Researcher: A phenylalanine near the end of the target's chain sits in a cluster of nanobody side chains. The target is an archaeal PadR family transcriptional regulator, possibly just one domain of it: MRGLLGFLILFLLSKKPMHGQEIADELAKRRGDKPSPGTIYPALKSLKYAGFLREEEKVGKTITYSLTPRGMKAFHIAKRRFTRTFLGVLS

The starting nanobody, numbered sequentially along its chain, is: QVQLQESGGGLVQPGGSLRLSCAASGSIAGYDIVGWYRQAPGKQREPVAISLSGLVQLYAEPVKGRFTISRDNAQNKVYLQMNSLKPEDTAVYYCWLMKDDGSPGSWGQGTQVTVSS

Modelled complex:
Amino acid sequence: MRGLLGFLILFLLSKKPMHGQEIADELAKRRGDKPSPGTIYPALKSLKYAGFLREEEKVGKTITYSLTPRGMKAFHIAKRRFTRTFLGVLS
Amino acid sequence: QVQLQESGGGLVQPGGSLRLSCAASGSIAGYDIVGWYRQAPGKQREPVAISLSGLVQLYAEPVKGRFTISRDNAQNKVYLQMNSLKPEDTAVYYCWLMKDDGSPGSWGQGTQVTVSS
Repeated sequence: MRGLLGFLILFLLSKKPMHGQEIADELAKRRGDKPSPGTIYPALKSLKYAGFLREEEKVGKTITYSLTPRGMKAFHIAKRRFTRTFLGVLS
Repeated sequence: QVQLQESGGGLVQPGGSLRLSCAASGSIAGYDIVGWYRQAPGKQREPVAISLSGLVQLYAEPVKGRFTISRDNAQNKVYLQMNSLKPEDTAVYYCWLMKDDGSPGSWGQGTQVTVSS
């Protein structure tokens, strides 16, 4: 299941802007393990390079990320794809 | 591979509720994708509810609004709360866990749910 981490990051950012630590904490709360900085930050970089998110604000060393309009569209497309994959529906 | 055992099935009247439980033999923390499937007599096994990392829940249209999937990593359990049950929900229900790494998922042994007057 490639891209699940990327999809979950898009999901979280669809709710509100978040910094990387908040994203890691939310994933740990639900999954029972916390993605390492060596996992989460390359995923954030990849999504930023693809134009799906941007850095909104830097306070000290903390960077807040948000979805671009392209990122929001990608989230909805990815959600539809996961629905088709797991529920077998064409929607 | 973790071993899975469902429980909580049984006979219930239409409109009733059941809570299915799926107990895992070990930690489920590494299983990003959990789900419930069902198989009615003479039909193919079909997905009912899927949870993606505990953050995104997907439901088959016939059960939307009536069924709720949840997980408890501390107890290594997955649940399906089934409300407003209908005769069409009669099936063997299976839990299923999968890691996000391409490995085959693990299936439970199934529990019978029968909704009848």

How do they meet?

Modeller: Every structure and binding change here is a computational prediction rather than an observation. That phenylalanine is the target's Phe86, surrounded by the binder's Ile33, Pro47, Ile50, Leu52 and Trp96. The binder's CDR2 loop lies across hydrophobic helical residues, including the target's Leu4, Phe7, Leu8 and Phe11. Binder Asp32 forms a salt bridge with target Arg31, and binder Asp100 hydrogen-bonds to the backbone of target Met1.

Researcher: Mutations are always in the binder, and each candidate is compared with the running best. What does Ser53→Trp do in CDR2?

Modeller: It is predicted to destabilize the complex. Serine rests against target Arg31, whereas tryptophan yields no reliable binding arrangement. A broad, rigid ring may be hard to fit there.

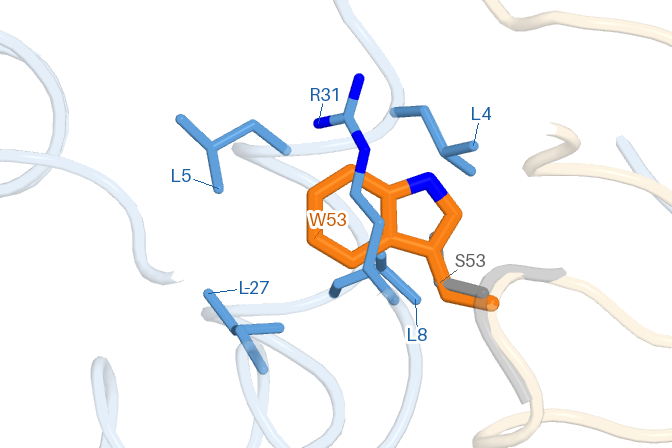
Ser53→Trp near target Leu4, Leu8 and Arg31, with the old side chain gray, the new one orange and target residues blue. In every panel, a dashed line is a polar contact in that particular model; the description keeps to bonds found in a majority of the models.

Researcher: What about Ile33→Phe + Leu52→Tyr + Ser53→Tyr?

Modeller: These too are predicted to destabilize the complex. Originally, Ile33 in CDR1 touches target Met1 and Phe86, while Leu52 nestles among target Leu4, Phe7, Phe82 and Phe86. The candidate has no dependable pose. The added rings may crowd the interface, but none can be blamed individually.

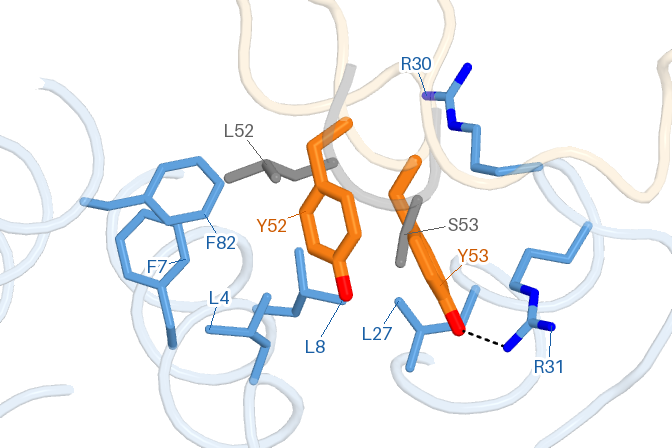
Leu52→Tyr + Ser53→Tyr near target Leu4, Phe7, Arg31 and Phe82.

Researcher: And Ser53→Arg?

Modeller: Predicted stability is essentially unchanged, so the starting design stays. Arginine reaches target Leu8 as well as Arg31, and binder Ala29 and Asn73 gain contacts with Arg31. Bringing two positive charges together may offset those gains.

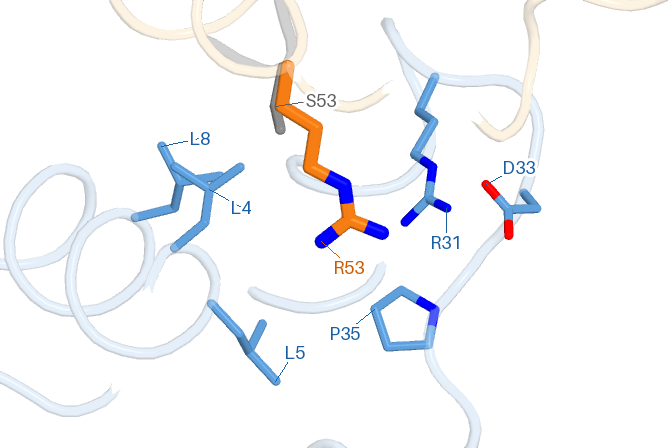
Ser53→Arg beside target Leu8 and Arg31.

Researcher: How does Leu55→Glu fare, further along CDR2?

Modeller: The mutation is predicted to destabilize the complex. Leucine lies against target Leu8, Phe11, Leu12 and Arg30, while glutamate gives no trustworthy pose. Despite the nearby arginine, this patch is mostly nonpolar and probably cannot repay the cost of stripping water from a carboxylate.

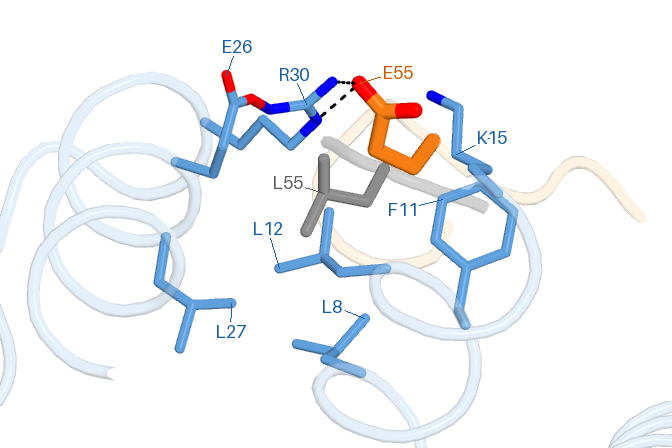
Leu55→Glu among target Leu8, Phe11, Leu12 and Arg30.

Researcher: What happens with Ile50→Phe, at the start of CDR2?

Modeller: It is predicted to stabilize the complex, and becomes the running best. Isoleucine touches target Phe86, and phenylalanine keeps that contact while extending to Leu87. The larger ring probably buries more of this hydrophobic surface.

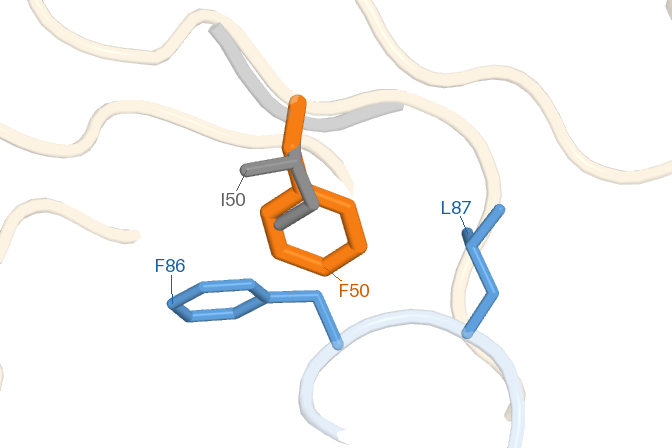
Ile50→Phe next to target Phe86 and Leu87.

Researcher: And Ser53→Arg on that background?

Modeller: Now it is predicted to stabilize the complex, so it is carried forward. Here both serine and arginine touch target Leu8 and Arg31, and arginine still brings like charges close. The contacts do not explain the gain, or why the background matters.

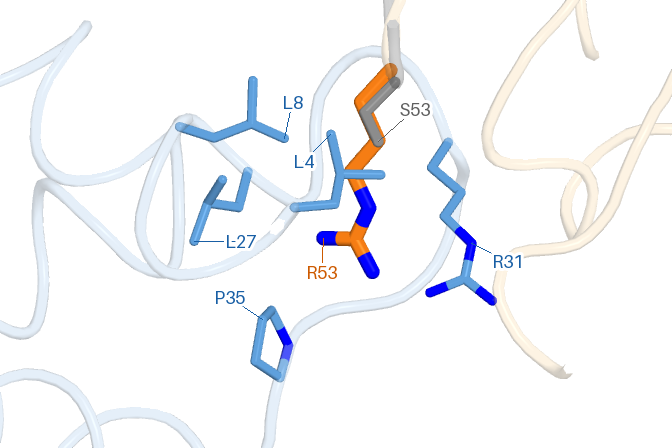
Ser53→Arg near target Leu4, Leu8, Leu27 and Arg31.

Researcher: What of Asp32→Ala + Arg53→Lys + Asp100→Gly?

Modeller: Together they are predicted to destabilize the complex severely, leaving no credible pose. Alanine cannot form Asp32's salt bridge to target Arg31, and glycine removes the CDR3 side chain lying against target Met1 and Leu4. Lysine keeps the charge at 53 but changes its shape. Their separate effects are unresolved.

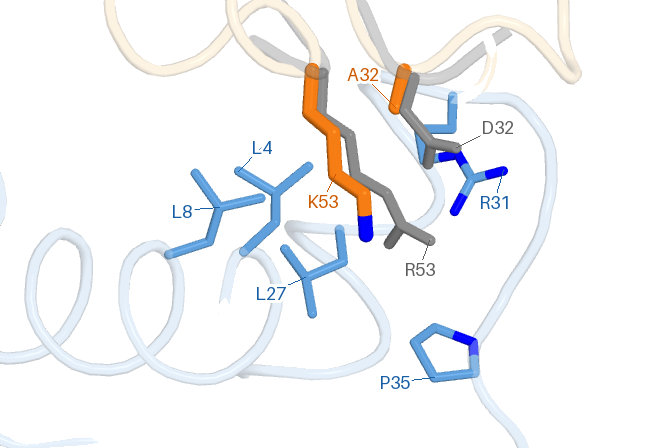
Asp32→Ala + Arg53→Lys around target Leu4, Leu8 and Arg31.

Researcher: How about Leu55→Pro + Leu58→Arg + Asp100→Trp?

Modeller: This set is predicted to destabilize the complex greatly, with no well-defined arrangement. Proline constrains the loop where leucine meets the target's Leu8 patch. Arginine replaces a hydrophobic contact with target Phe86 and Leu87, and tryptophan adds bulk by target Met1. Any of these could contribute.

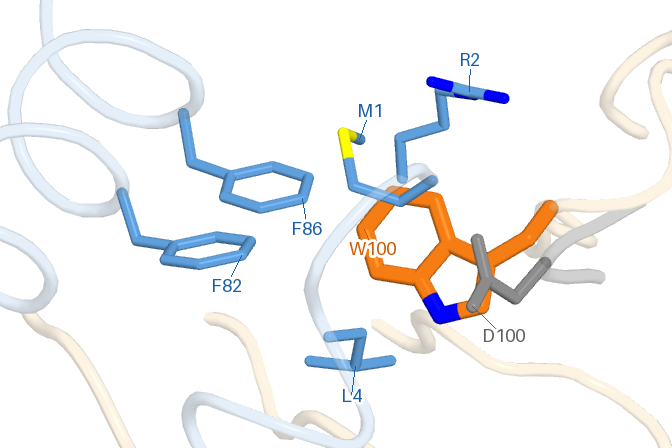
Asp100→Trp, laid onto the earlier design's pose, near target Met1, Arg2 and Leu4.

Researcher: What does Asp32→Leu do alone?

Modeller: It is predicted to destabilize the complex sharply. This CDR1 aspartate touches target Leu4 and pairs with Arg31, and its replacement leaves the pose uncertain. Leucine could suit Leu4 but cannot balance a positive charge, which suggests that the salt bridge matters.

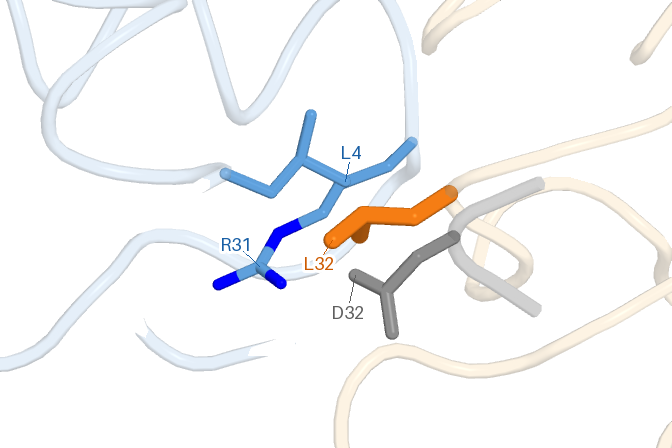
Asp32→Leu beside target Leu4 and Arg31.

Researcher: And Leu58→Gly, toward the end of CDR2?

Modeller: Glycine is predicted to destabilize the complex substantially, and no convincing pose emerges. Leucine covers part of target Phe86 and Leu87. Removing its side chain probably leaves a hydrophobic gap and may loosen the binder's backbone.

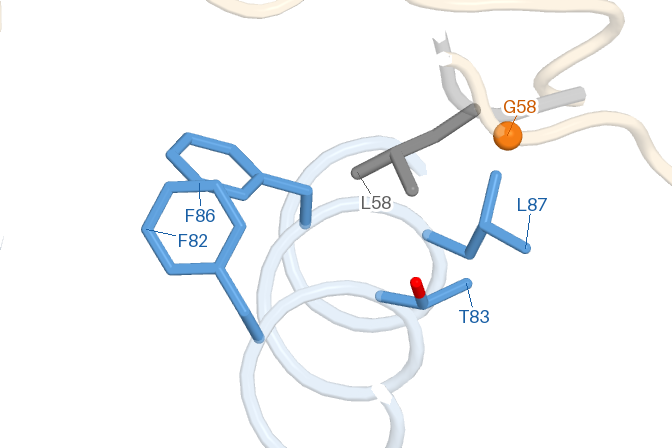
Leu58→Gly near target Phe82, Thr83, Phe86 and Leu87.

Researcher: What comes of Leu52→Phe + Tyr59→Ala + Asp100→Glu?

Modeller: The combination is predicted to destabilize the complex heavily. Phe52 keeps target Leu4, Phe82 and Phe86 but loses Phe7. Ala59, like tyrosine, only grazes target Leu87, and Glu100 holds target Met1 just through a bond between backbones. Binder Leu58 also loses target Phe86, and binder Asn73 its hydrogen bond to target Arg30. The fit seems to loosen in several places, with no single culprit identifiable.

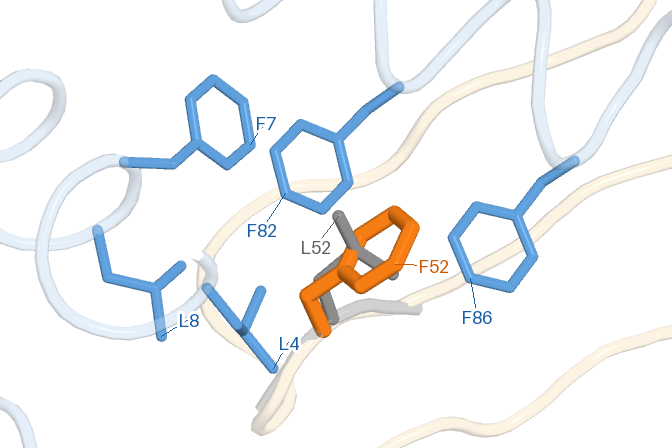
Leu52→Phe among target Leu4, Phe7, Phe82 and Phe86.

Researcher: And Leu55→Tyr?

Modeller: It is predicted to destabilize the complex by a wide margin. Yet tyrosine keeps leucine's contacts with target Leu8, Phe11, Leu12, Leu27 and Arg30, and adds hydrogen bonds to the backbone of Glu26 and Leu27. Binder Met98 even gains target Phe86. These contacts do not explain the loss, though the ring may be too bulky or its hydroxyl costly to bury.

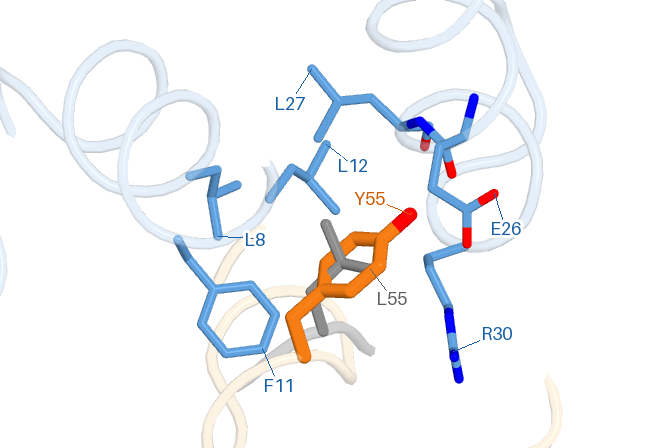
Leu55→Tyr near target Phe11, Leu12, Glu26 and Leu27.

Researcher: What about Leu55→Ile + Val56→Phe + Asp100→Asn?

Modeller: They are predicted to stabilize the complex, and all three enter the running best. Ile55 keeps the hydrophobic contacts but leaves target Arg30. Phe56 retains valine's contacts with target Phe7 and Phe11 and reaches Lys79. Asn100 preserves the hydrogen bond to target Met1 without a charge, and binder Leu58 gains target Thr83. Broader packing may help, but the credit belongs to the set.

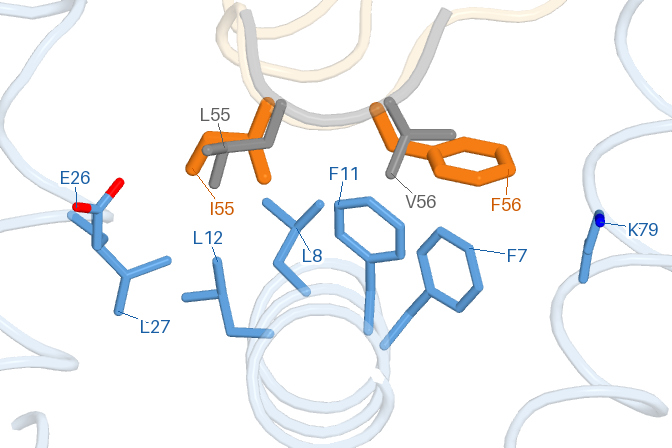
Leu55→Ile + Val56→Phe against target Phe7, Leu8, Phe11 and Lys79.

Researcher: Does Gln57→Met alter anything?

Modeller: The complex is predicted to be about as stable as before, and glutamine stays. Although this position is in CDR2, neither side chain makes lasting contact with the target, so added hydrophobicity presumably has nothing to act on.

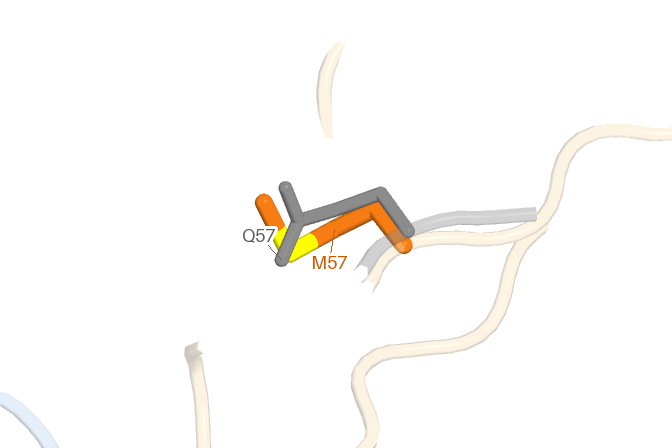
Gln57→Met, with no target residue close enough to be drawn.

Researcher: And Phe56→Gln?

Modeller: That is predicted to destabilize the complex strongly. The ring lies against target Phe7, Phe11 and Lys79, whereas glutamine gives no reliable placement. Since valine also supports a pose, the need is probably for nonpolar surface. This does not show that phenylalanine alone caused the earlier gain.

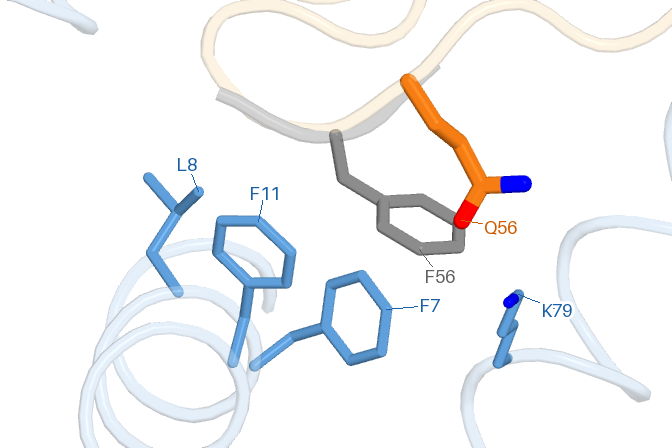
Phe56→Gln beside target Phe7, Phe11 and Lys79.

Researcher: How does Ala29→Ser fare in CDR1?

Modeller: It is predicted to leave stability much the same, and is not kept. Alanine only brushes target Arg31, and serine brushes Arg31 and the target's Asp33. Such marginal contacts probably contribute little.

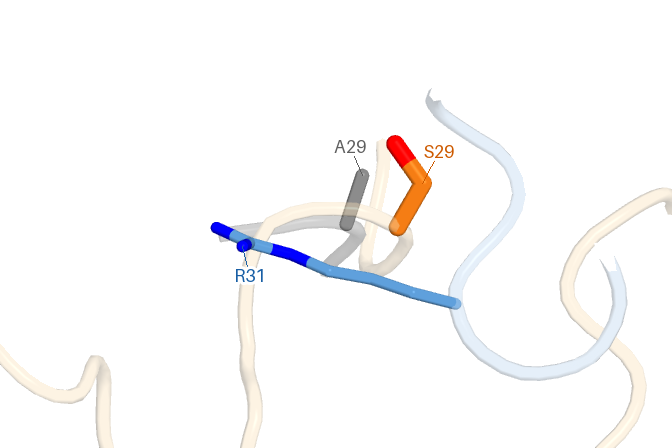
Ala29→Ser near target Arg31.

Researcher: What does Ile55→Glu do?

Modeller: It is predicted to destabilize the complex markedly. Glutamate forms a salt bridge with target Arg30, but loses Phe11, Leu12 and Leu27, keeping Leu8. It also approaches the negatively charged target Glu26. The ion pair apparently cannot compensate for lost packing and repulsion.

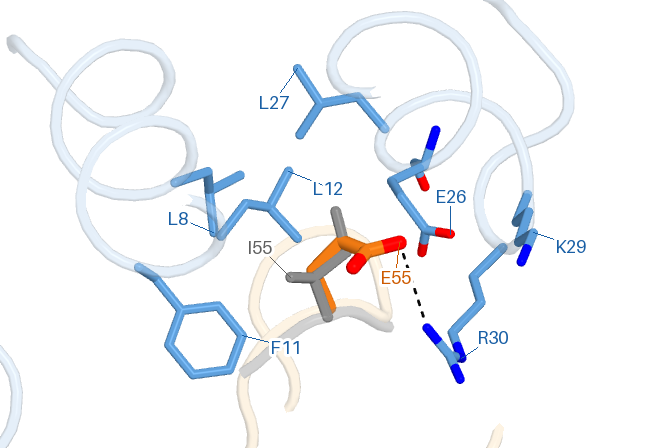
Ile55→Glu among target Leu8, Phe11, Glu26 and Arg30.

Researcher: And Tyr59→Asp?

Modeller: It is predicted to destabilize the complex considerably. Tyrosine only skims target Leu87 and aspartate has no persistent contact, yet the nanobody shifts. Binder Ile33 and Leu52 lose target Phe86, and binder Phe50 loses Leu87, while binder Tyr37 moves onto target Phe86 and Val89. Tyr59 may support the binding surface indirectly, since its own contact explains little.

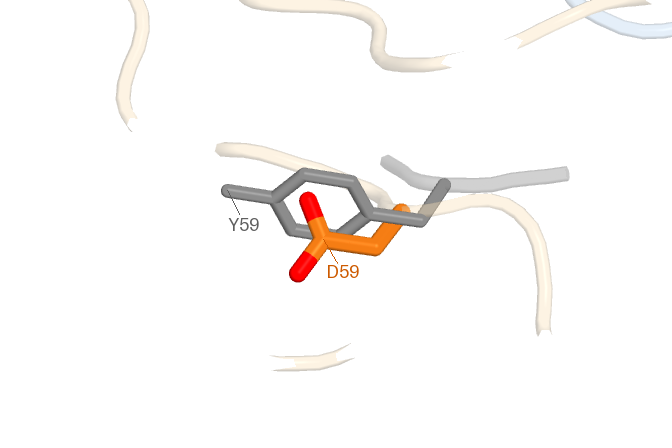
Tyr59→Asp, with no target residue within drawing range.

Researcher: What happens with Phe50→Ile + Arg53→Ser + Asn100→Asp?

Modeller: Restoring these starting residues is predicted to destabilize the complex greatly. Ile50 loses target Leu87. In the running best, Arg53 touches target Leu4, Leu8 and Arg31 and hydrogen-bonds to the Leu27 backbone, while serine keeps only Arg31. Asp100 retains target Leu4 but loses Met1. This fits the earlier gains at 50 and 53, without isolating position 100.

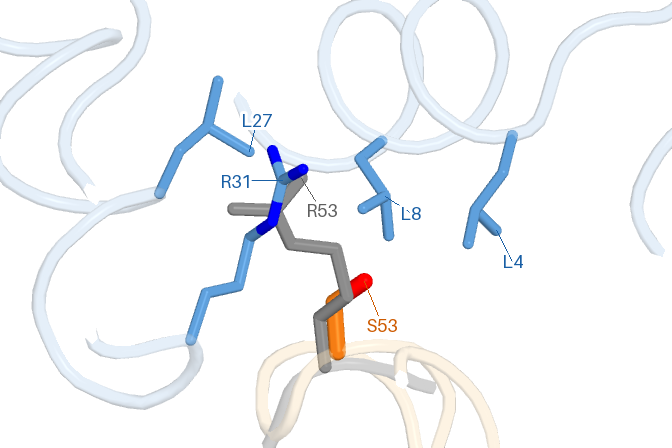
Arg53→Ser near target Leu4, Leu8, Leu27 and Arg31.

Researcher: Which design comes out best overall?

Modeller: The one carrying Ile50→Phe + Ser53→Arg + Leu55→Ile + Val56→Phe + Asp100→Asn. It is predicted to form a far more stable complex than the start, with moderate confidence in the modelled interface. Its sequence is: QVQLQESGGGLVQPGGSLRLSCAASGSIAGYDIVGWYRQAPGKQREPVAFSLRGIFQLYAEPVKGRFTISRDNAQNKVYLQMNSLKPEDTAVYYCWLMKNDGSPGSWGQGTQVTVSS

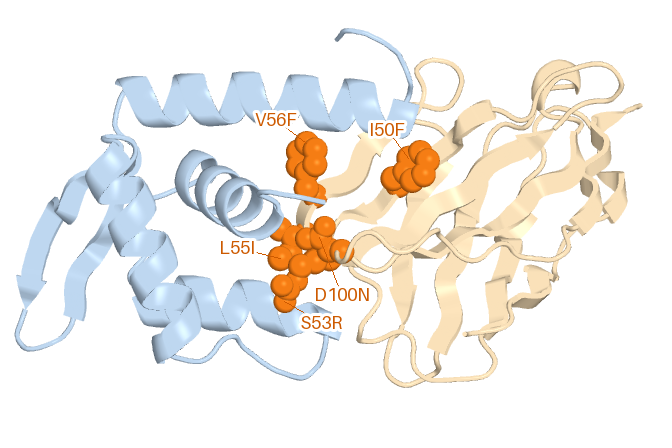
The whole final complex, with the target pale blue, the binder pale orange and side chains that differ from the start as orange spheres.

Researcher: So what does this target want from a binder?

Modeller: The predictions favor close hydrophobic coverage of its helices, mostly by CDR2. Around target Phe86 and Leu87, that means phenylalanine at binder position 50 and leucine at 58, supported by Ile33, Pro47 and Trp96. Binder Leu52 bridges that region to target Leu4 and Phe7. Position 55 suits leucine or isoleucine against target Leu8, Phe11, Leu12 and Leu27, and 56 suits a nonpolar side chain, here phenylalanine, against target Phe7 and Phe11.

At the polar edge, they favor binder Asp32 paired with target Arg31, and arginine at 53 when Phe50 is present. Position 100 accommodates asparagine or aspartate near the target's Met1 backbone.

They disfavor leucine at 32, tryptophan at 53, glutamate or tyrosine at 55, glutamine at 56, glycine at 58 and aspartate at 59. Extra hydrogen bonds or salt bridges appear to be no substitute for a side chain that fits the hydrophobic surface.